Researcher: The target is a type II toxin-antitoxin RelE/ParE family toxin from Nannocystis, possibly just one domain of it, and the design is a 92-residue minibinder.

Target: MSLPVRLSHFALADLSALYAFRDNLHPHGTHLRRLQLDLAIERLIRQIQEFPLAYPPWRANVRRIIHPRFFLAIFYTVPQDHIVVLGITDQRQDPRRLRFTAR

Starting design: DKEEDEEEIEELYKKFMKKVKKLKKKIKKSPEEVIASDFFELISIYYKIVQIIEKSGINSKKYEEMLKKMGNIIQDLIKLNAKELAEAEEKQ

Co-folded model of the target and the binder:
Amino acid sequence: MSLPVRLSHFALADLSALYAFRDNLHPHGTHLRRLQLDLAIERLIRQIQEFPLAYPPWRANVRRIIHPRFFLAIFYTVPQDHIVVLGITDQRQDPRRLRFTAR
Amino acid sequence: DKEEDEEEIEELYKKFMKKVKKLKKKIKKSPEEVIASDFFELISIYYKIVQIIEKSGINSKKYEEMLKKMGNIIQDLIKLNAKELAEAEEKQ
């Protein structure tokens, strides 16, 4: 019933960088911290699936959902009959480094 | 009781590895068809194993290494999917 969610290659690269960034902050327990991050991301994606159009537009057809306790932002679009995640970022990072906006 | 929990962990780990193999094939064949729930299935098993360990009070270096390996496998699959998607888009 919920729309399928696809991760763009930009969003997948964001995830890899996010894991590396957070591993460097906390080098002794990285596997459990990765799980906590994974569960936080899953919760946000399920919220997007439940209410795809509820979260505010960021630019044009791109929407943004925020998880303040994990400093996460997910950028996504809702083309036709699915959801595309364009970016997954740590809010403490420079916002000019969004991969999906790079030219 | 403890032995039953350890047997459940081992069965969950086997299930995890089967799903890893299947997802890896999907990424290599059809990276554009991979969806977030494919990864959530792996994360769900990982979380179940963590929950069993926490409830049972199991404190074993064996299971600590297993959890580390599972986390690394998920990360490696994410990197593989990013690579395969980027390469597929460059060929177009």

How does the binder sit?

Modeller: Every structure and outcome here comes from computation, not a laboratory assay. The binder's loop residue Ile35 and neighbouring Ala36 meet the target's strand at Val5, with Ala36 making a backbone hydrogen bond. Binder helix 2 lies along the target's helical stretch from His31 to Ile45. Helix 3 runs past target His31 and Arg34, then Tyr19, Leu12 and His9.

Researcher: Each round puts swaps into the parent sequence, the best binder so far. What does V50A/A82Y/E89L do?

Modeller: It is predicted to diminish binding sharply, and no reliable pose emerges. In the parent, helix 2's Val50 rests on target Leu35, while in helix 3 Ala82 meets target Leu12 and Glu89 hydrogen-bonds to target His9. Tyrosine may crowd a tight spot, and leucine's side chain cannot hydrogen-bond, but the swaps can't be separated.

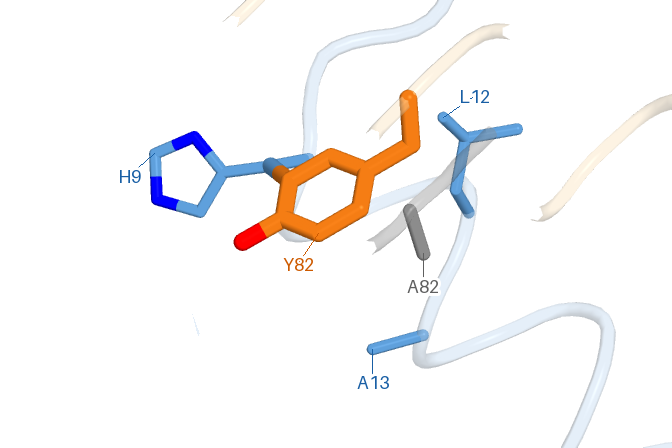
A82Y near target His9, Leu12 and Ala13, with the old side chain gray, the new one orange and target residues blue. Throughout, dashed lines are the polar contacts of just the one model drawn; some don't hold up in repeat predictions, and the text doesn't count them.

Researcher: And F40K/V50F/E64N?

Modeller: Predicted binding drops steeply, with no trustworthy placement. Helix 2's Phe40 normally covers target Glu42 and Ile45, and lysine may replace that broad ring poorly. Position 50 also grows beside target Leu35, while helix 3's Glu64 only grazed target His31.

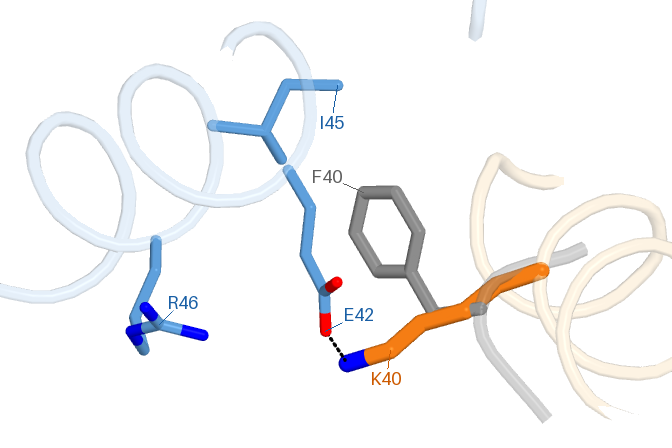
F40K with target Glu42, Ile45 and Arg46.

Researcher: What about V34Y/Q75Y?

Modeller: The pair is predicted to diminish binding greatly, leaving the pose uncertain. The binder's loop residue Val34 just brushed target Arg6, but helix 3's Gln75 lay against target Tyr19 and hydrogen-bonded to target Arg34. A rigid ring might not fit between them.

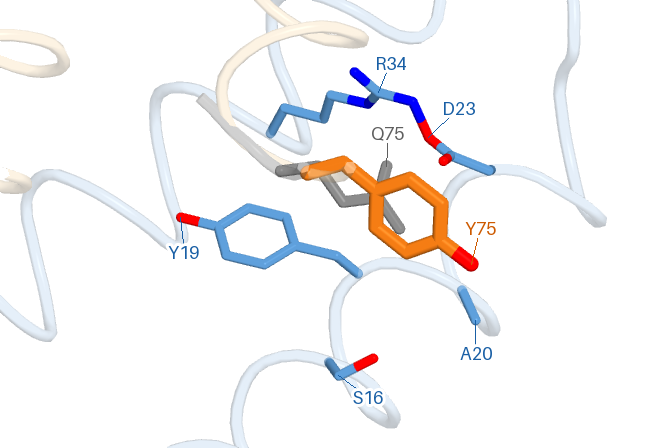
Q75Y among target Ser16, Tyr19, Ala20, Asp23 and Arg34.

Researcher: How does F40A/Y47K/E64D fare?

Modeller: A large loss of binding is predicted, without a dependable pose. Alanine removes the ring covering target Glu42 and Ile45, a plausible cause. However, helix 2's Tyr47 also gives up its ring against target Leu35 and Leu39, and position 64 shortens, so the blame is unresolved.

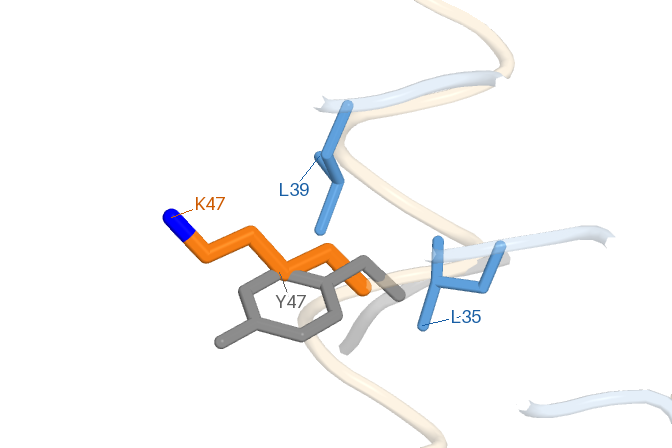
Y47K beside target Leu35 and Leu39.

Researcher: Take E32D/N72K.

Modeller: That is predicted to diminish binding. Binder loop position 32 skims target Arg6 either way. Helix 3's Asn72 hydrogen-bonded to target Arg34, whereas lysine hardly reaches it, and binder Gln75 loses its bond there too. Binder Tyr46 gains a bond to target His31, but a positive charge near arginine may cost more.

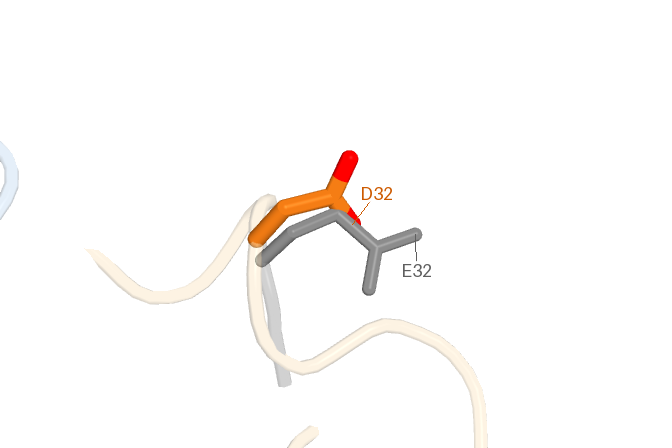
E32D, with no target residue close enough to be drawn.

Researcher: What happens with V34F/I35V/K79E?

Modeller: Binding is expected to diminish substantially. In the binder's loop, Phe34 only brushes target Arg6 and Leu7, and Val35 still meets target Val5. Helix 3's Lys79 leaned on target Ser16, and glutamate hydrogen-bonds to it instead. Binder Phe39 and Phe40 even add packing, so the contacts don't explain the drop.

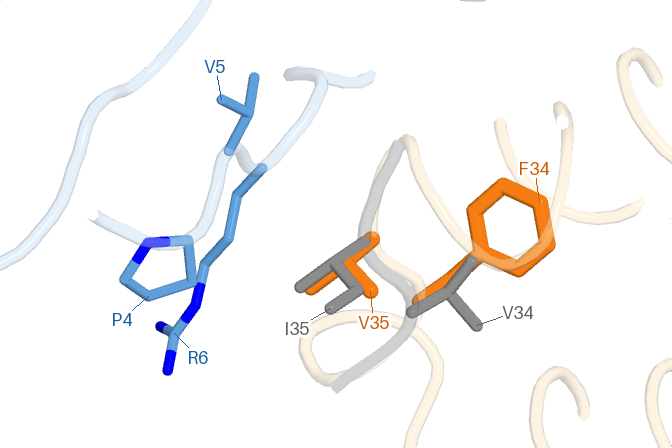
I35V and V34F near target Pro4, Val5 and Arg6.

Researcher: And Y47W/K68T/N72Y?

Modeller: Predicted binding is essentially unchanged, so the parent stays. Binder Trp47 covers target Leu35 and Leu39 as tyrosine did. Helix 3's Lys68 had no steady partner, and threonine merely grazes target His31. Binder Tyr72 trades the hydrogen bond to target Arg34 for packing, suggesting that bond is replaceable.

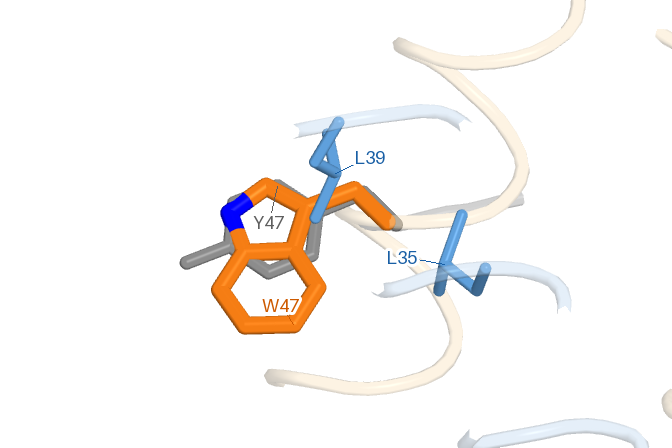
Y47W against target Leu35 and Leu39.

Researcher: What of I35T/Q75V/N81H?

Modeller: Together they are predicted to diminish binding heavily. Binder Thr35, smaller and more polar than isoleucine, loosens the packing on target Val5. Binder Val75 keeps target Tyr19 but cannot hydrogen-bond to target Arg34. Either could matter, while helix 3's position 81 touches target Leu12 before and after.

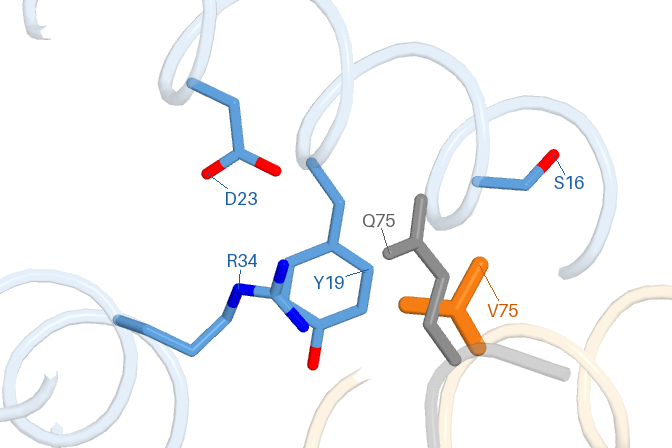
Q75V with target Ser16, Tyr19, Asp23 and Arg34.

Researcher: Consider I35L/Y47I/E89Y.

Modeller: The prediction is for much diminished binding. Binder Leu35 moves from target Val5 to Pro4, hinting that shape matters as well as hydrophobicity. Binder Ile47 retains both target leucines, but Tyr89 loses target His9. Binder Leu67 and Gln75 also release target His31 and Arg34, and added packing elsewhere apparently doesn't compensate.

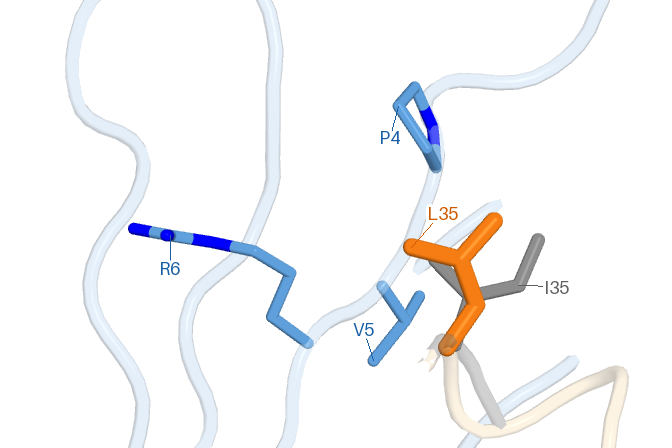
I35L beside target Pro4, Val5 and Arg6.

Researcher: What does Y46F/K79D give?

Modeller: It is predicted to diminish binding severely. Helix 2's Tyr46 hydrogen-bonded to the backbone of target His31 and lay on target Leu35. Phenylalanine, lacking the hydroxyl, only rests on that histidine. Binder Asp79 bonds to target Ser16, while Gln75 loses target Arg34. The hydroxyl may matter, though both acids at 79 have now accompanied large losses.

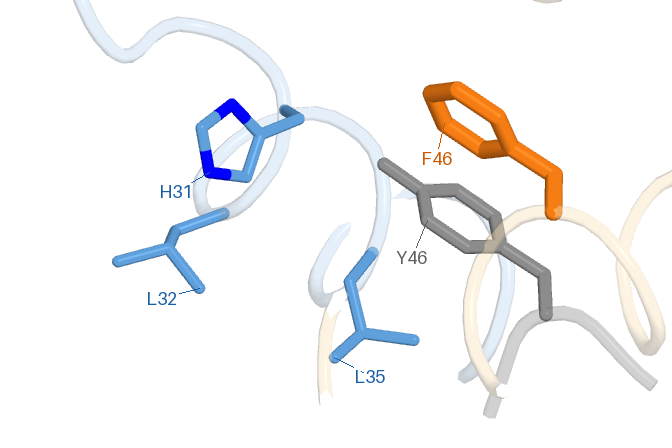
Y46F with target His31, Leu32 and Leu35.

Researcher: And A82M/L85E?

Modeller: Expected binding falls a long way, and the binder finds no convincing position. In helix 3, Ala82 sat against target Leu12, and Leu85 against target Ser8 and His9. Methionine may be too bulky, as tyrosine may have been, or glutamate too polar for leucine's place.

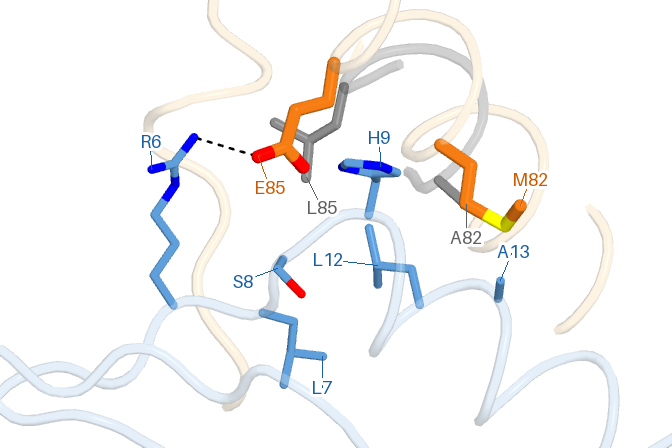
L85E and A82M near target Arg6, Ser8, His9 and Leu12.

Researcher: How about V50L/L67F/I78L?

Modeller: This set is predicted to diminish binding considerably, and the pose shifts. Binder Leu50 leaves target Leu35 for His31, which helix 3's position 67 no longer holds. Further along that helix, Ile78 covered target Leu12, Leu15 and Tyr19, whereas leucine meets Leu15 and Ser16. Binder Tyr46 and Tyr47 lose packing too, suggesting a poorer overall fit.

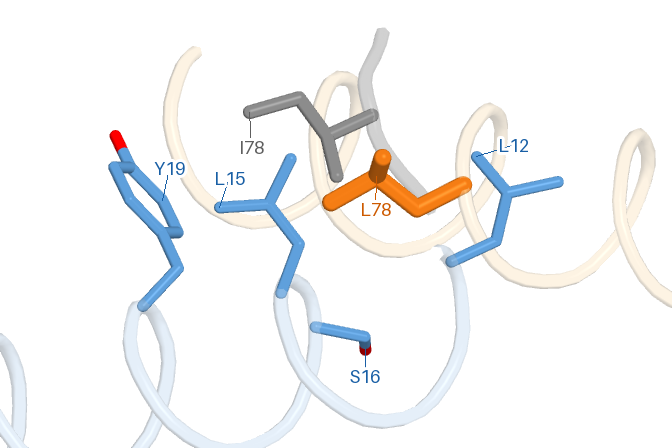
I78L among target Leu12, Leu15, Ser16 and Tyr19.

Researcher: What about I35D/I43V?

Modeller: A steep fall in binding is predicted. Binder Asp35 replaces packing on target Val5 with a hydrogen bond to its backbone, and helix 2's position 43 still touches target Asp38. Taking a charge out of water may cost more than that bond returns, though the smaller valine could contribute.

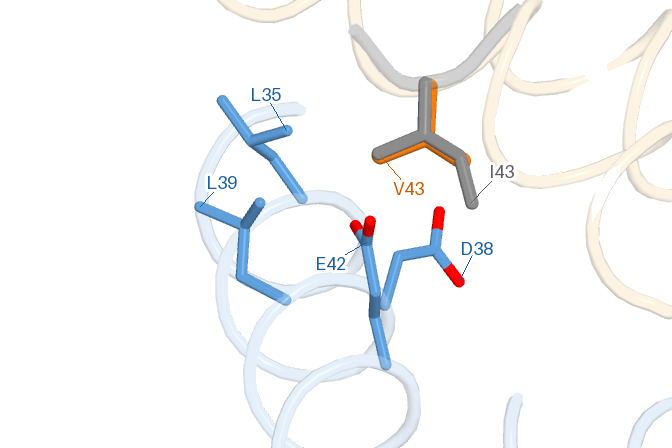
I43V with target Leu35, Asp38, Leu39 and Glu42.

Researcher: And V50Y/K68D?

Modeller: The pair is predicted to boost binding and becomes the parent sequence. Binder Tyr50 keeps target Leu35 and extends to Leu32, while Asp68 hydrogen-bonds to target His31, where lysine had no steady contact. Binder Glu32 gains a backbone bond to target Arg6 and Ala36 reaches target Ile45, though Gln75 loses target Arg34. Either swap could be responsible, and size alone is an unlikely explanation, since phenylalanine at 50 appeared in a losing round.

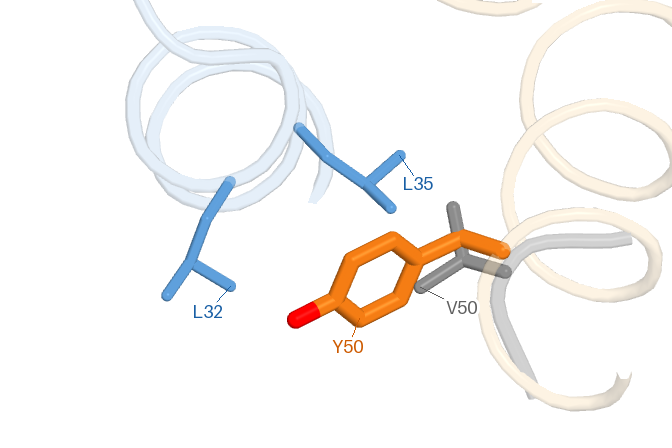
V50Y beside target Leu32 and Leu35.

Researcher: From that parent, what does V34E/D68H do?

Modeller: It is predicted to diminish binding drastically, with no credible pose. Histidine replaces the aspartate that bonded to target His31, and the binder's loop gains a charge near target Arg6. Every round altering Val34 has lost ground so far, so position 68 needn't be the cause.

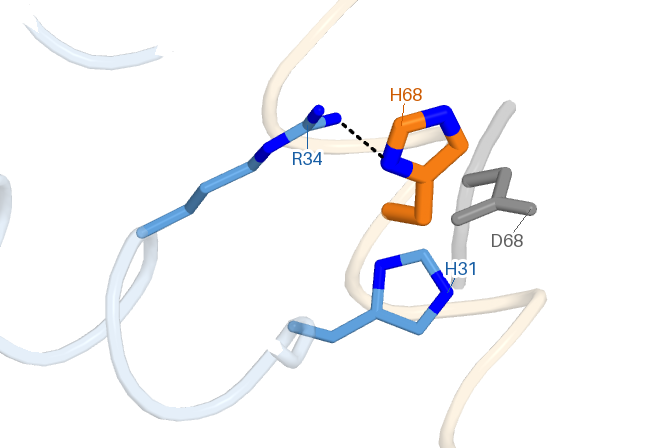
D68H near target His31 and Arg34.

Researcher: What about Y47K/Q75D/A86K?

Modeller: These are predicted to boost binding, and all are carried forward. Binder Asp75 trades packing on target Tyr19 for a salt bridge with target Arg34, a plausible source of the gain. Binder Lys47 still lies on target Leu35 and Leu39, presumably through its hydrocarbon stem, so Y47K is tolerated here despite its earlier losing round. Helix 3's Lys86 meets target His9 as alanine did. Binder Tyr46 adds contacts with target His31 and Arg34, while Asp68 now packs against that histidine. Binder Asn72 and Ile78 let go of target Arg34 and Leu15, respectively.

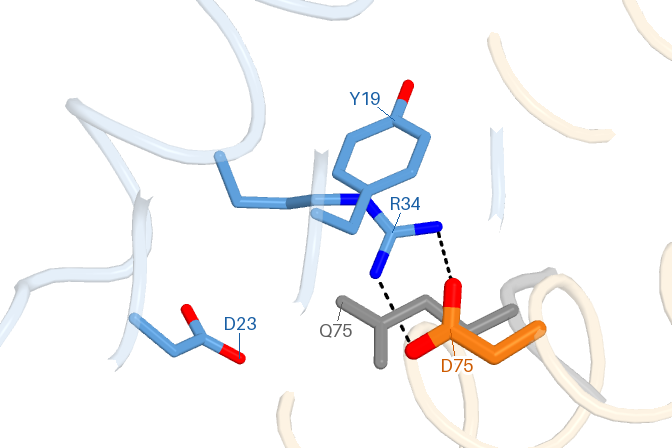
Q75D with target Tyr19, Asp23 and Arg34.

Researcher: And S37E/D68T/N81H?

Modeller: No real change in binding is predicted, so the parent is kept. Helix 2's Ser37 had no steady partner, and glutamate forms a salt bridge with target Arg46. Binder Thr68 slackens the contact with target His31, which Glu64 takes up, and His81 stays on target Leu12. Gains and losses may cancel.

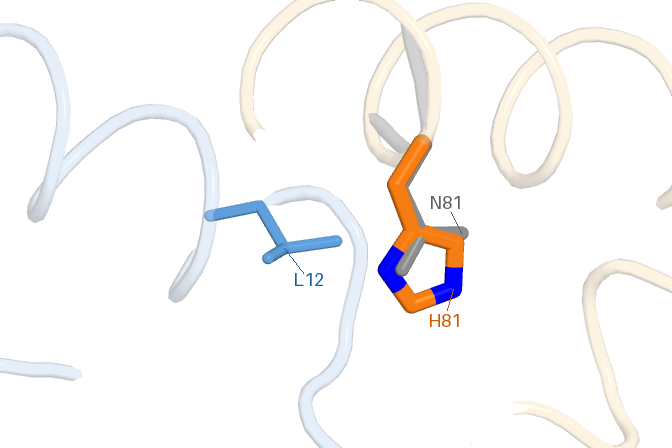
N81H beside target Leu12.

Researcher: What does V34Q/I78L do?

Modeller: It is predicted to diminish binding markedly. Binder Gln34 only skims the target's strand. Leucine at 78 again leaves target Leu12, here for Leu15, Ser16 and Tyr19. Binder Asp75 loses its salt bridge and Asp68 its hold on target His31. Leucine's different branching may reposition helix 3, though neither swap is isolated.

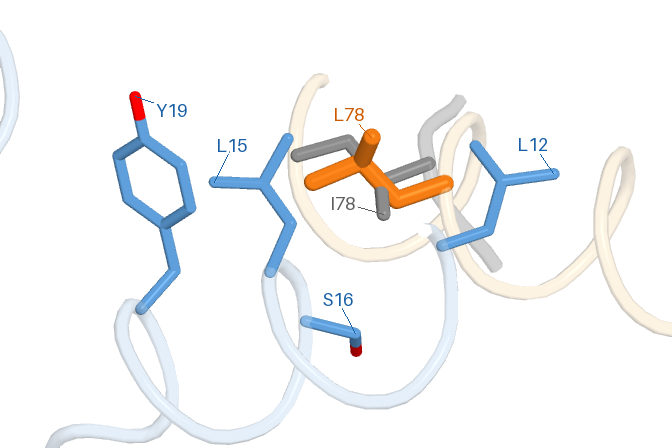
I78L with target Leu12, Leu15, Ser16 and Tyr19.

Researcher: Which design comes out best overall?

Modeller: The one carrying Y47K/V50Y/K68D/Q75D/A86K, which is predicted to bind better than the start and has a confidently modelled interface.

Final design: DKEEDEEEIEELYKKFMKKVKKLKKKIKKSPEEVIASDFFELISIYKKIYQIIEKSGINSKKYEEMLDKMGNIIDDLIKLNAKELKEAEEKQ

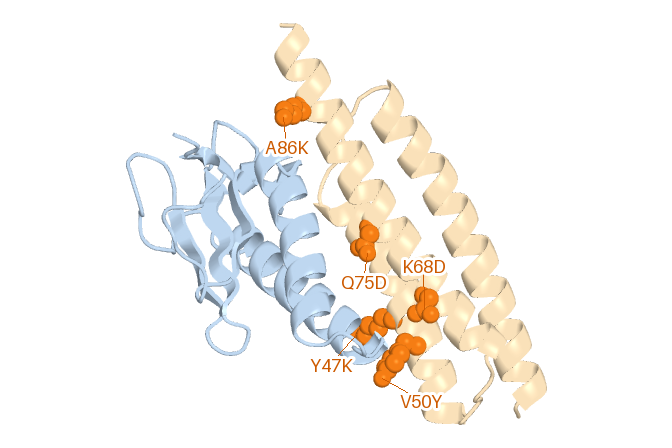
The whole final complex, with the target pale blue, the binder pale orange and side chains that differ from the start as orange spheres.

Researcher: So what does this target want from a binder?

Modeller: Swaps always came in groups, so each preference is an inference. At target Val5, the predictions favor the binder's Val34, Ile35 and Ala36 left intact, combining hydrophobic packing with a backbone hydrogen bond. On helix 2, they favor Phe40 over target Glu42 and Ile45, Tyr46 bonding to target His31, and Tyr50 spanning target Leu32 and Leu35. Position 47 seems to accept varied side chains long enough to reach target Leu35 and Leu39.

On helix 3, they favor acids at 68 and 75, facing target His31 and Arg34, though threonine at 68 appears tolerable. They also favor Ile78 and a small Ala82 against target Leu12, with Leu85 and Glu89 at target His9. They lean against lysine at 72, acids at 79, leucine at 78, bulk at 82 and removing the ring at 40. An added hydrogen bond or salt bridge does not by itself ensure better predicted binding.